# Mutating a nanobody against a DUF2190 family protein

The starting design is a nanobody that sits against the strands and neighbouring loops of its target, a DUF2190 family protein from Rhodospirillales.

Target sequence: MALTNDRDTVERRAPTIRDFGLAGGAVIHAGALAVLKDGWVRPGFTGTGLVAAGRAESRVDNSGGADGDRRVKVKAGTFRFDSATAPAADAITAADIGKVAYIVDDHTVARTDGAGTRSPAGLIWDVDASGVWVRIG

Starting nanobody: EVQLVESGGGLVQPGGSLRLSCTASGMTSDDFVMGWYRQAPGNQRELAATIMEGRPPNYADSVKGRFTISRDKNTVYLQMNSLKPEDTAVYYCHLFYLQPGYGWQEYWGQGTQVTVSS

Predicted complex (target, then binder):
């Protein structure tokens, strides 16, 4: 039955920042490329099955904890990371704008998937002298 | 669910032309990029062309001037002219989709064989 009056349809606040449980044993630094694996956030690394979540907004130390004992805020957006420099095939240039950037570690992205060993970080949005701008989320 | 349906491959003589097409479905947003990759036997898969709305297409050096990528909504086309034996490969449609609730996801077609030989 269609509405017959106005409805107060509640909006969830726009979710550019999400709060995630940090994997047990992990330390994540402010500014790190944050990834989700098995429901927990980790600093970015070379691996399959990772989902890029964004930029970690603070340093959080869970080195002595279990999965989820500490939480970290992660911001979705377009952020600058470093390009891989070796091998040359992994280096990202302005010619790669519009291609997929792949996760190497918590601050580095590459042009290739490393023969199937890497997960996507996001879309290469821009490249300039300061680095690679990656749209995450 | 996201699906990619490819068509257009085949056998062609050197200097000939083929047109590949790929239609993507199952997306709930327009936040996606489409392209074509290719893989010759014994080689790694490599980008042939990609297209993002609002920006010039991106081409591998080996195909510039001979291949043209275009997109009409959810369908991407690769017009391949002046084909050479070294263009022989399996061509894969690629979709890079910012899936609501899941982040960026890659989707690949099953591949279509292009063979250039006399």
């Amino acid at each position: 039955m269609a509405l017959t009056n106005d409805r107060d349809t509640v909006e969830r606040r726009a979710p550019t920042i999400r709060d995630f449980g940090l994997a047990g044993g992990a330390v994540i630094h402010a500014g790190a490329l944050a990834v989700l694996k098995d429901g927990w956030v980790r600093p970015g690394f070379t691996g399959t099955g990772l989902v890029a979540a964004g930029r970690a907004e603070s340093r959080v130390d869970n080195s002595g904890g279990a999965d989820g004992d500490r939480r970290v805020k992660v911001k979705a957006g377009t952020f600058r990371f470093d390009s891989a420099t070796a091998p040359a095939a992994d280096a990202i240039t302005a010619a790669d704008i519009g291609k997929v950037a792949y996760i190497v570690d918590d601050h580095t992205v590459a042009r290739t998937d490393g023969a199937g060993t890497r997960s996507p970080a996001g879309l290469i949005w821009d490249v300039d002298a300061s680095g690679v701008w990656v749209r995450i989320g | 669910e996201v699906q990619l349906v490819e068509s257009g491959g085949g056998l062609v003589q050197p200097g000939g032309s083929l047109r590949l097409s790929c239609t993507a479905s199952g997306m709930t947003s327009d936040d996606f990029v489409m392209g074509w990759y290719r893989q010759a036997p014994g080689n790694q898969r490599e980008l042939a062309a990609t297209i993002m709305e609002g920006r010039p297409p991106n081409y591998a050096d080996s195909v510039k001037g001979r291949f043209t990528i275009s997109r009409d909504k959810n369908t991407v086309y690769l017009q391949m002219n002046s084909l050479k034996p070294e263009d022989t490969a399996v061509y894969y449609c690629h979709l890079f989709y910012l899936q609501p609730g899941y982040g960026w996801q890659e989707y690949w077609g099953q591949g279509t064989q292009v063979t250039v030989s006399s």

Every structure and binding effect here comes from computational prediction rather than measurement. Residues are numbered sequentially along each chain, not by an antibody scheme.

The nanobody's third binding loop, CDR3, covers a largely nonpolar patch. Its F96 rests on target V100, P120, G122 and L123, while its W104 shares the last two and hydrogen-bonds to the backbone of target R135. In CDR1, D31 forms a salt bridge with that arginine. In CDR2, R55 and N58 hydrogen-bond to the target backbone.

## F to Y at position 96, Y to V at position 102

This candidate underperforms the starting design in silico. Tyrosine adds a hydroxyl to the ring lying on the nonpolar patch, while valine shortens binder Y102, which only grazes target V51. No reliable pose emerges, so the new contacts are unknown.

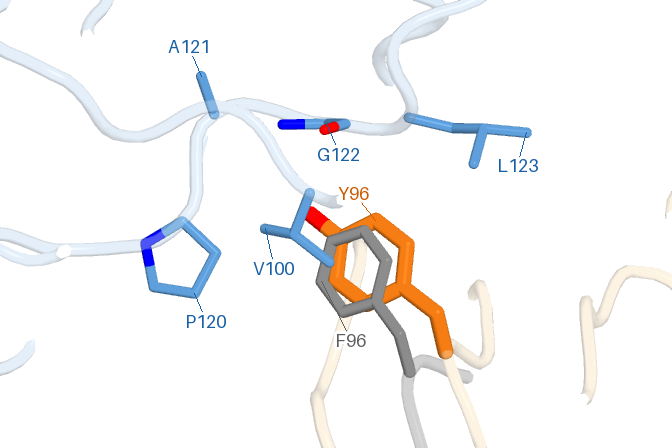
F to Y at position 96 beside target V100, P120 and L123, with the old side chain gray, the new one orange and target residues blue. The close-ups each come from a single predicted structure, whose polar contacts are dashed; a bond that most other predictions lack is treated as absent in the text.

## R to Y at position 55, N to F at position 58

Predicted affinity falls. In the parent sequence, these CDR2 residues hydrogen-bond to the backbone of target W125 and A95, respectively. Aromatic rings may be unable to reproduce those bonds, though their placement is uncertain.

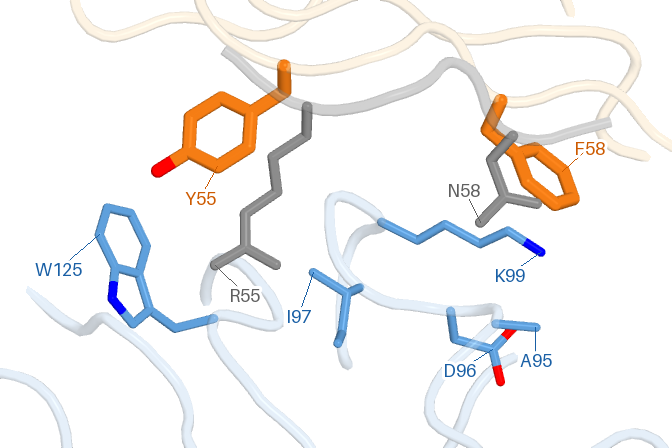
R to Y at position 55 and N to F at position 58, near target A95, I97 and W125.

## W to A at position 104, E to R at position 106

The pair underperforms in silico, with no dependable pose. Alanine removes the ring covering target G122, L123 and I136. Arginine reverses the charge of a residue that hydrogen-bonds to target Y102. Either could be costly.

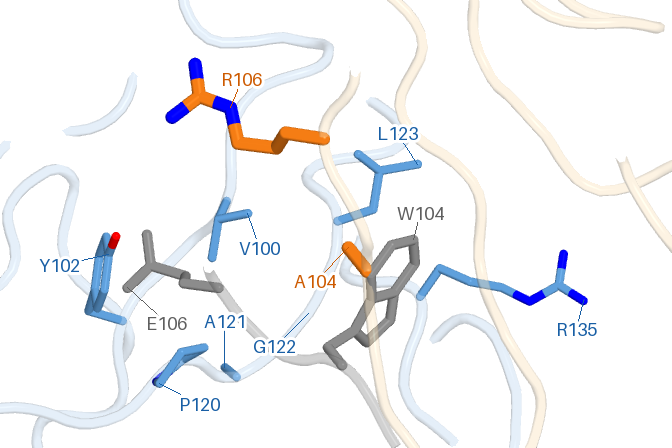
W to A at position 104 and E to R at position 106, near target Y102, L123 and R135.

## F to L at position 96, Y to D at position 97

Computed affinity drops. Leucine offers the nonpolar patch less surface, and aspartate adds charge at a CDR3 position without steady target contact. The pose is unresolved, and neither mutation can be singled out.

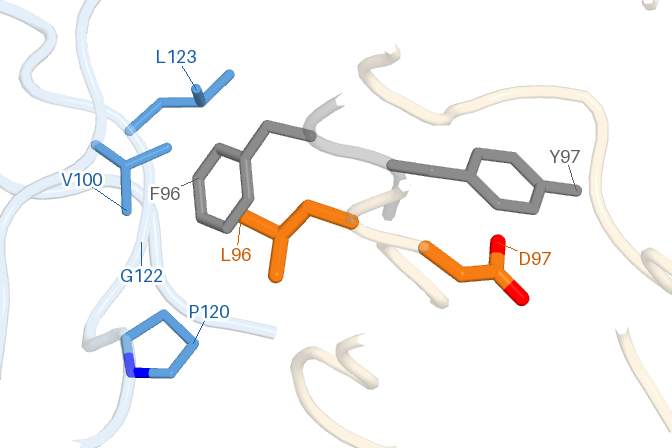
F to L at position 96 and Y to D at position 97, with target V100, P120 and L123.

## V to I at position 33, N to D at position 58

Here the parent sequence outperforms the candidate in silico. Binder V33 touches target L123, where isoleucine may crowd. Aspartate lacks asparagine's hydrogen-bond donor, possibly costing the bond to target A95, but no trustworthy pose confirms this.

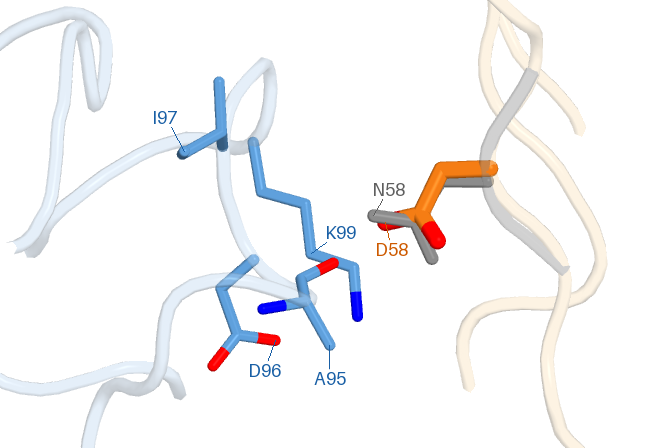
N to D at position 58, laid onto the parent's pose near target A95 and D96.

## L to R at position 98, E to F at position 106

These mutations lower predicted affinity and leave the pose uncertain. Arginine brings length and charge where leucine meets target G137, and a phenylalanine side chain cannot keep glutamate's hydrogen bond to target Y102.

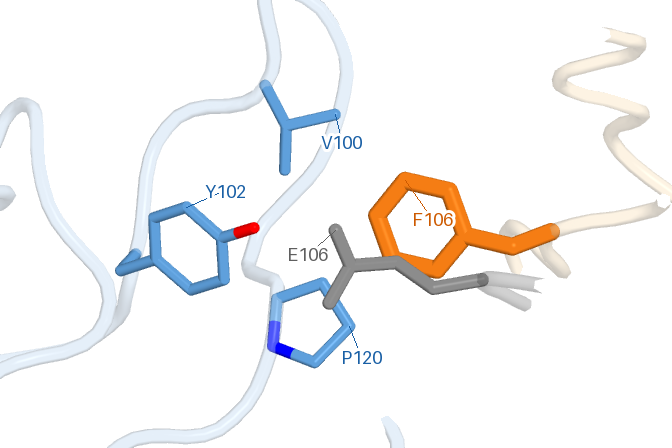
E to F at position 106, beside target V100, Y102 and P120.

## N to R at position 58, F to M at position 96

Modelled affinity declines. A long, charged residue replaces the compact amide at target A95, and a flexible chain replaces the ring on target V100 and P120. Neither can be placed reliably.

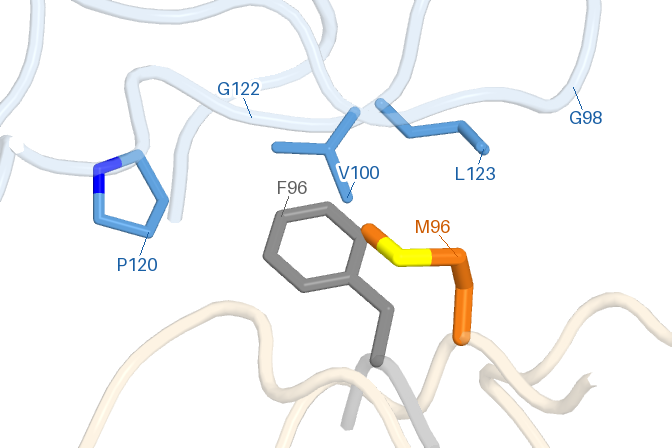
F to M at position 96, among target V100, P120 and L123.

## Y to R at position 102, E to Q at position 106

This candidate outperforms in silico and becomes the parent sequence. Binder R102 only brushes target V51, as the tyrosine does. Q106 stays against target P120 but lacks glutamate's contacts with target Y102 in this model. The contacts do not explain the gain, although a more positive CDR3 might contribute.

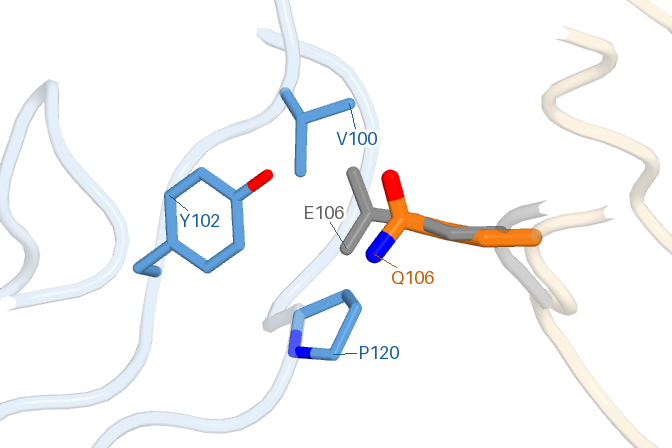
E to Q at position 106, beside target V100, Y102 and P120.

## L to P at position 98, G to P at position 103

Predicted affinity falls sharply. In the parent sequence, L98 meets target G137 and G103 skims target V51. Prolines restrict the backbone and may distort the loop carrying W104, though no clear pose is available.

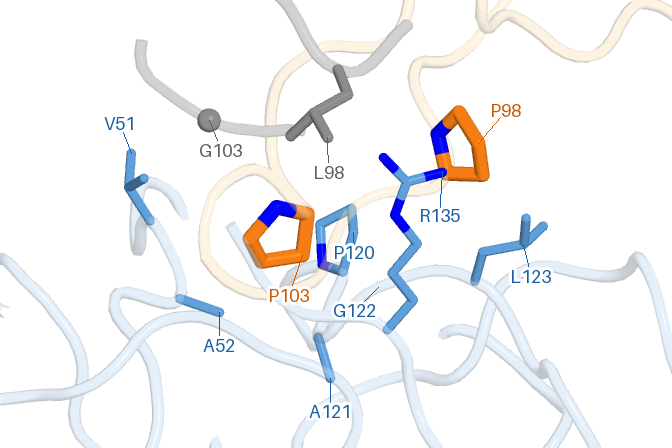
L to P at position 98 and G to P at position 103, laid onto the parent's pose near target V51, G122 and R135.

## Y to E at position 97, G to D at position 101

Predicted affinity rises, and both mutations join the parent sequence. Neither CDR3 position holds a steady target contact before or after. The acids may therefore act indirectly, through loop shape or overall charge.

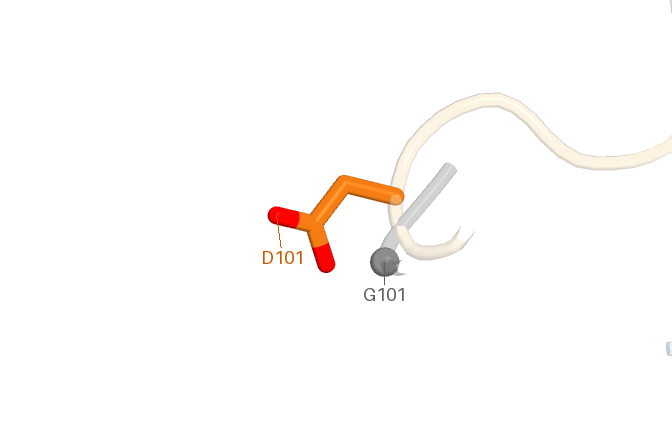
G to D at position 101, with no target residue close enough to draw.

## R to T at position 55, L to D at position 98

The candidate underperforms heavily in silico, without a settled pose. Binder R55 now forms a salt bridge with target D126 besides its bond to W125, and threonine is short and uncharged. Aspartate at 98 may also be repelled by the target's terminal carboxylate at G137.

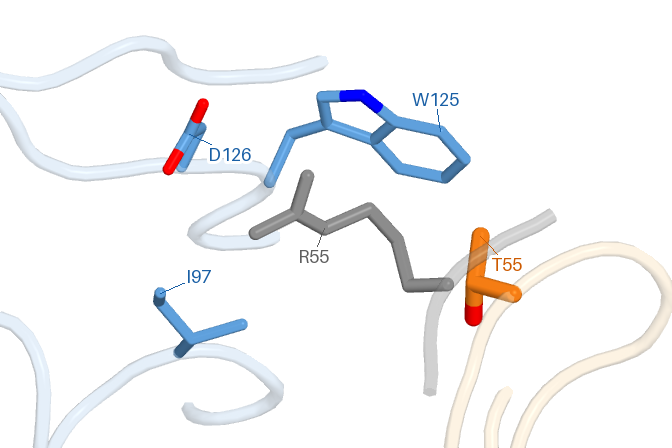
R to T at position 55, laid onto the parent's pose near target I97, W125 and D126.

## D to W at position 31, V to S at position 33

A large fall in computed affinity follows. Tryptophan cannot form the salt bridge with target R135, and serine offers target L123 little nonpolar surface. Both CDR1 contacts plausibly suffer, but the new arrangement is undetermined.

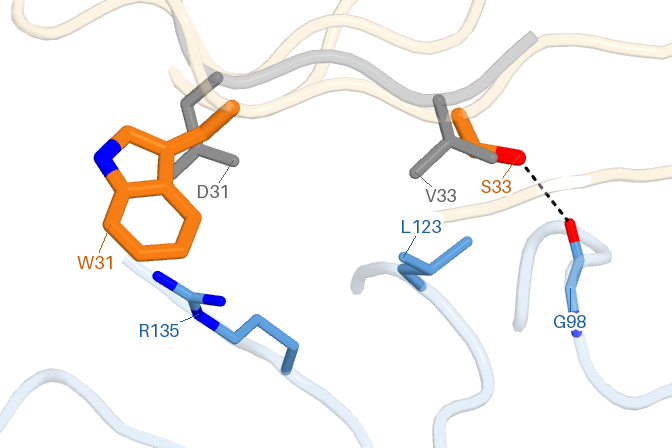
D to W at position 31 and V to S at position 33, near target G98, L123 and R135.

## M to A at position 52, F to Y at position 96

Modelled affinity drops steeply, and the pose is unreliable. Alanine removes most of a CDR2 side chain touching target G98, L123 and W125. Tyrosine again brings a hydroxyl to the nonpolar patch, although its effect is not isolated.

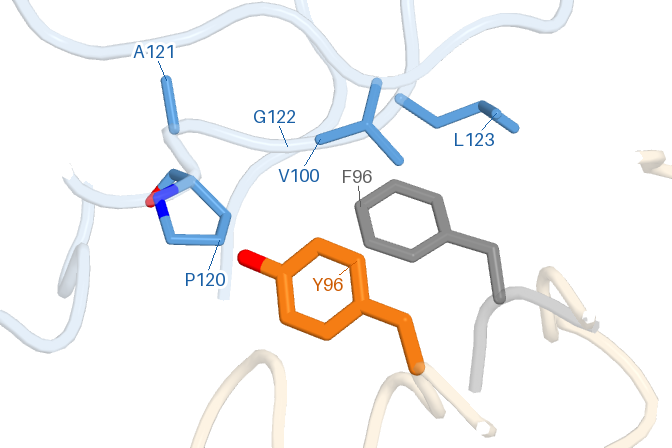
F to Y at position 96, beside target V100, P120 and L123.

## G to Y at position 54, W to S at position 104

This pair underperforms by a wide margin in silico. Tyrosine adds bulk where glycine scarcely reaches target W125, and serine gives up the ring lying across target G122, L123 and R135. Lost packing is a plausible cause, with no firm pose to check.

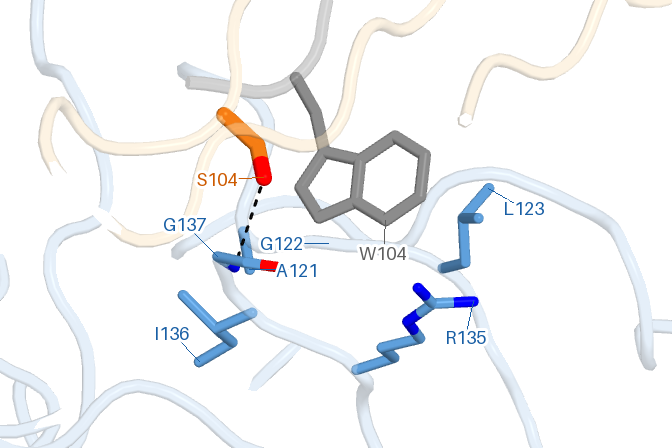
W to S at position 104, near target G122, L123 and R135.

## F to L at position 96, Q to E at position 106

Predicted affinity holds about level, and the parent sequence stays. Of phenylalanine's four target partners, leucine keeps only V100. Glutamate barely reaches target Y102, to which the parent's Q106 now hydrogen-bonds, and binder T50 loses contact with target G98. Such tolerance suggests that the ring at 96 is dispensable.

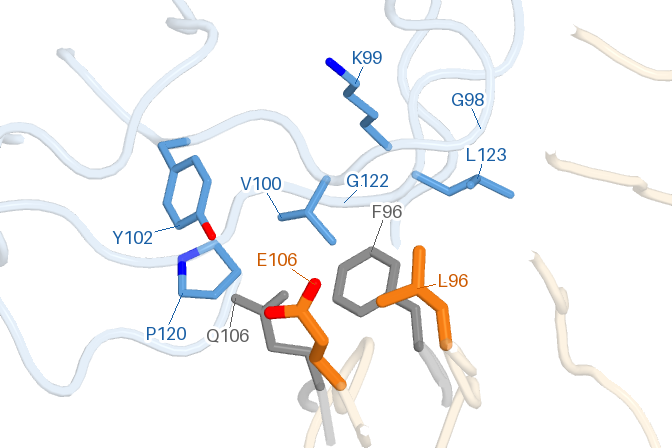
F to L at position 96 and Q to E at position 106, near target V100, Y102 and P120.

## M to I at position 52, F to S at position 96

The candidate strongly outperforms the parent sequence in silico, and both mutations are kept. Isoleucine retains only the contact with target W125, while serine trades nonpolar packing for a hydrogen bond to the backbone of target G98.

Elsewhere, binder V33 gains target G98, Y37 gains target K99, and L47 shifts from target K99 to A95. Binder T50 loses target G98, and N58 loses its bond to target A95. The more compact side chains may let the nanobody settle differently, but their contributions cannot be separated.

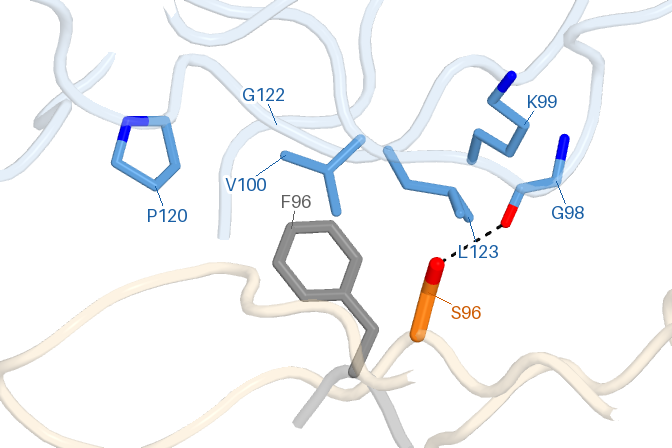
F to S at position 96, near target G98, K99 and V100.

## The resulting design and what the target wants

The best design overall is this last candidate: EVQLVESGGGLVQPGGSLRLSCTASGMTSDDFVMGWYRQAPGNQRELAATIIEGRPPNYADSVKGRFTISRDKNTVYLQMNSLKPEDTAVYYCHLSELQPDRGWQQYWGQGTQVTVSS

It carries I52, S96, E97, D101, R102 and Q106, and far outperforms the starting design in silico, with a confidently predicted interface.

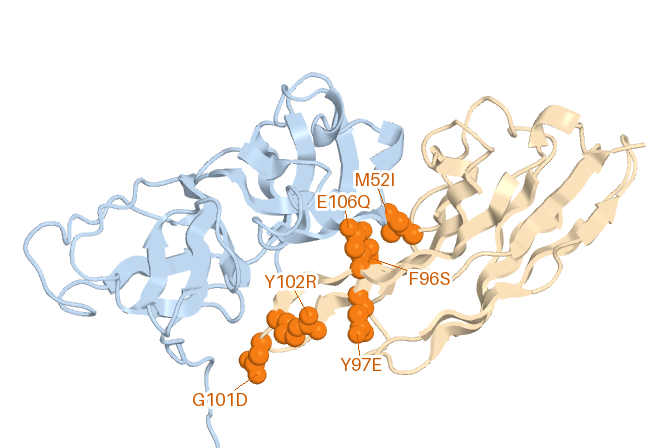
The final complex, with the target pale blue, the binder pale orange and side chains that differ from the start as orange spheres.

The predictions favor a binder that hydrogen-bonds along the target's backbone: binder N58, T50, S96 and Q106 reach target A94, I97, G98 and V100, respectively. Neutral polar residues suit these positions, with small serine at 96 favored alongside isoleucine at 52.

Nonpolar packing comes from binder W104 and V33 on target L123, I52 on target W125, and L98 on target G137. Two salt bridges complete the interface, favoring an acid at binder 31 for target R135 and arginine at binder 55 for target D126.

Added charge fares best at binder 97, 101 and 102, which make little contact, although the pair containing D97 underperforms. Since all mutations come in pairs, individual rules remain inferences. The predictions argue against shrinking W104, breaking either salt bridge, replacing N58, or placing tyrosine at 96, charge at 98, or prolines at 98 and 103.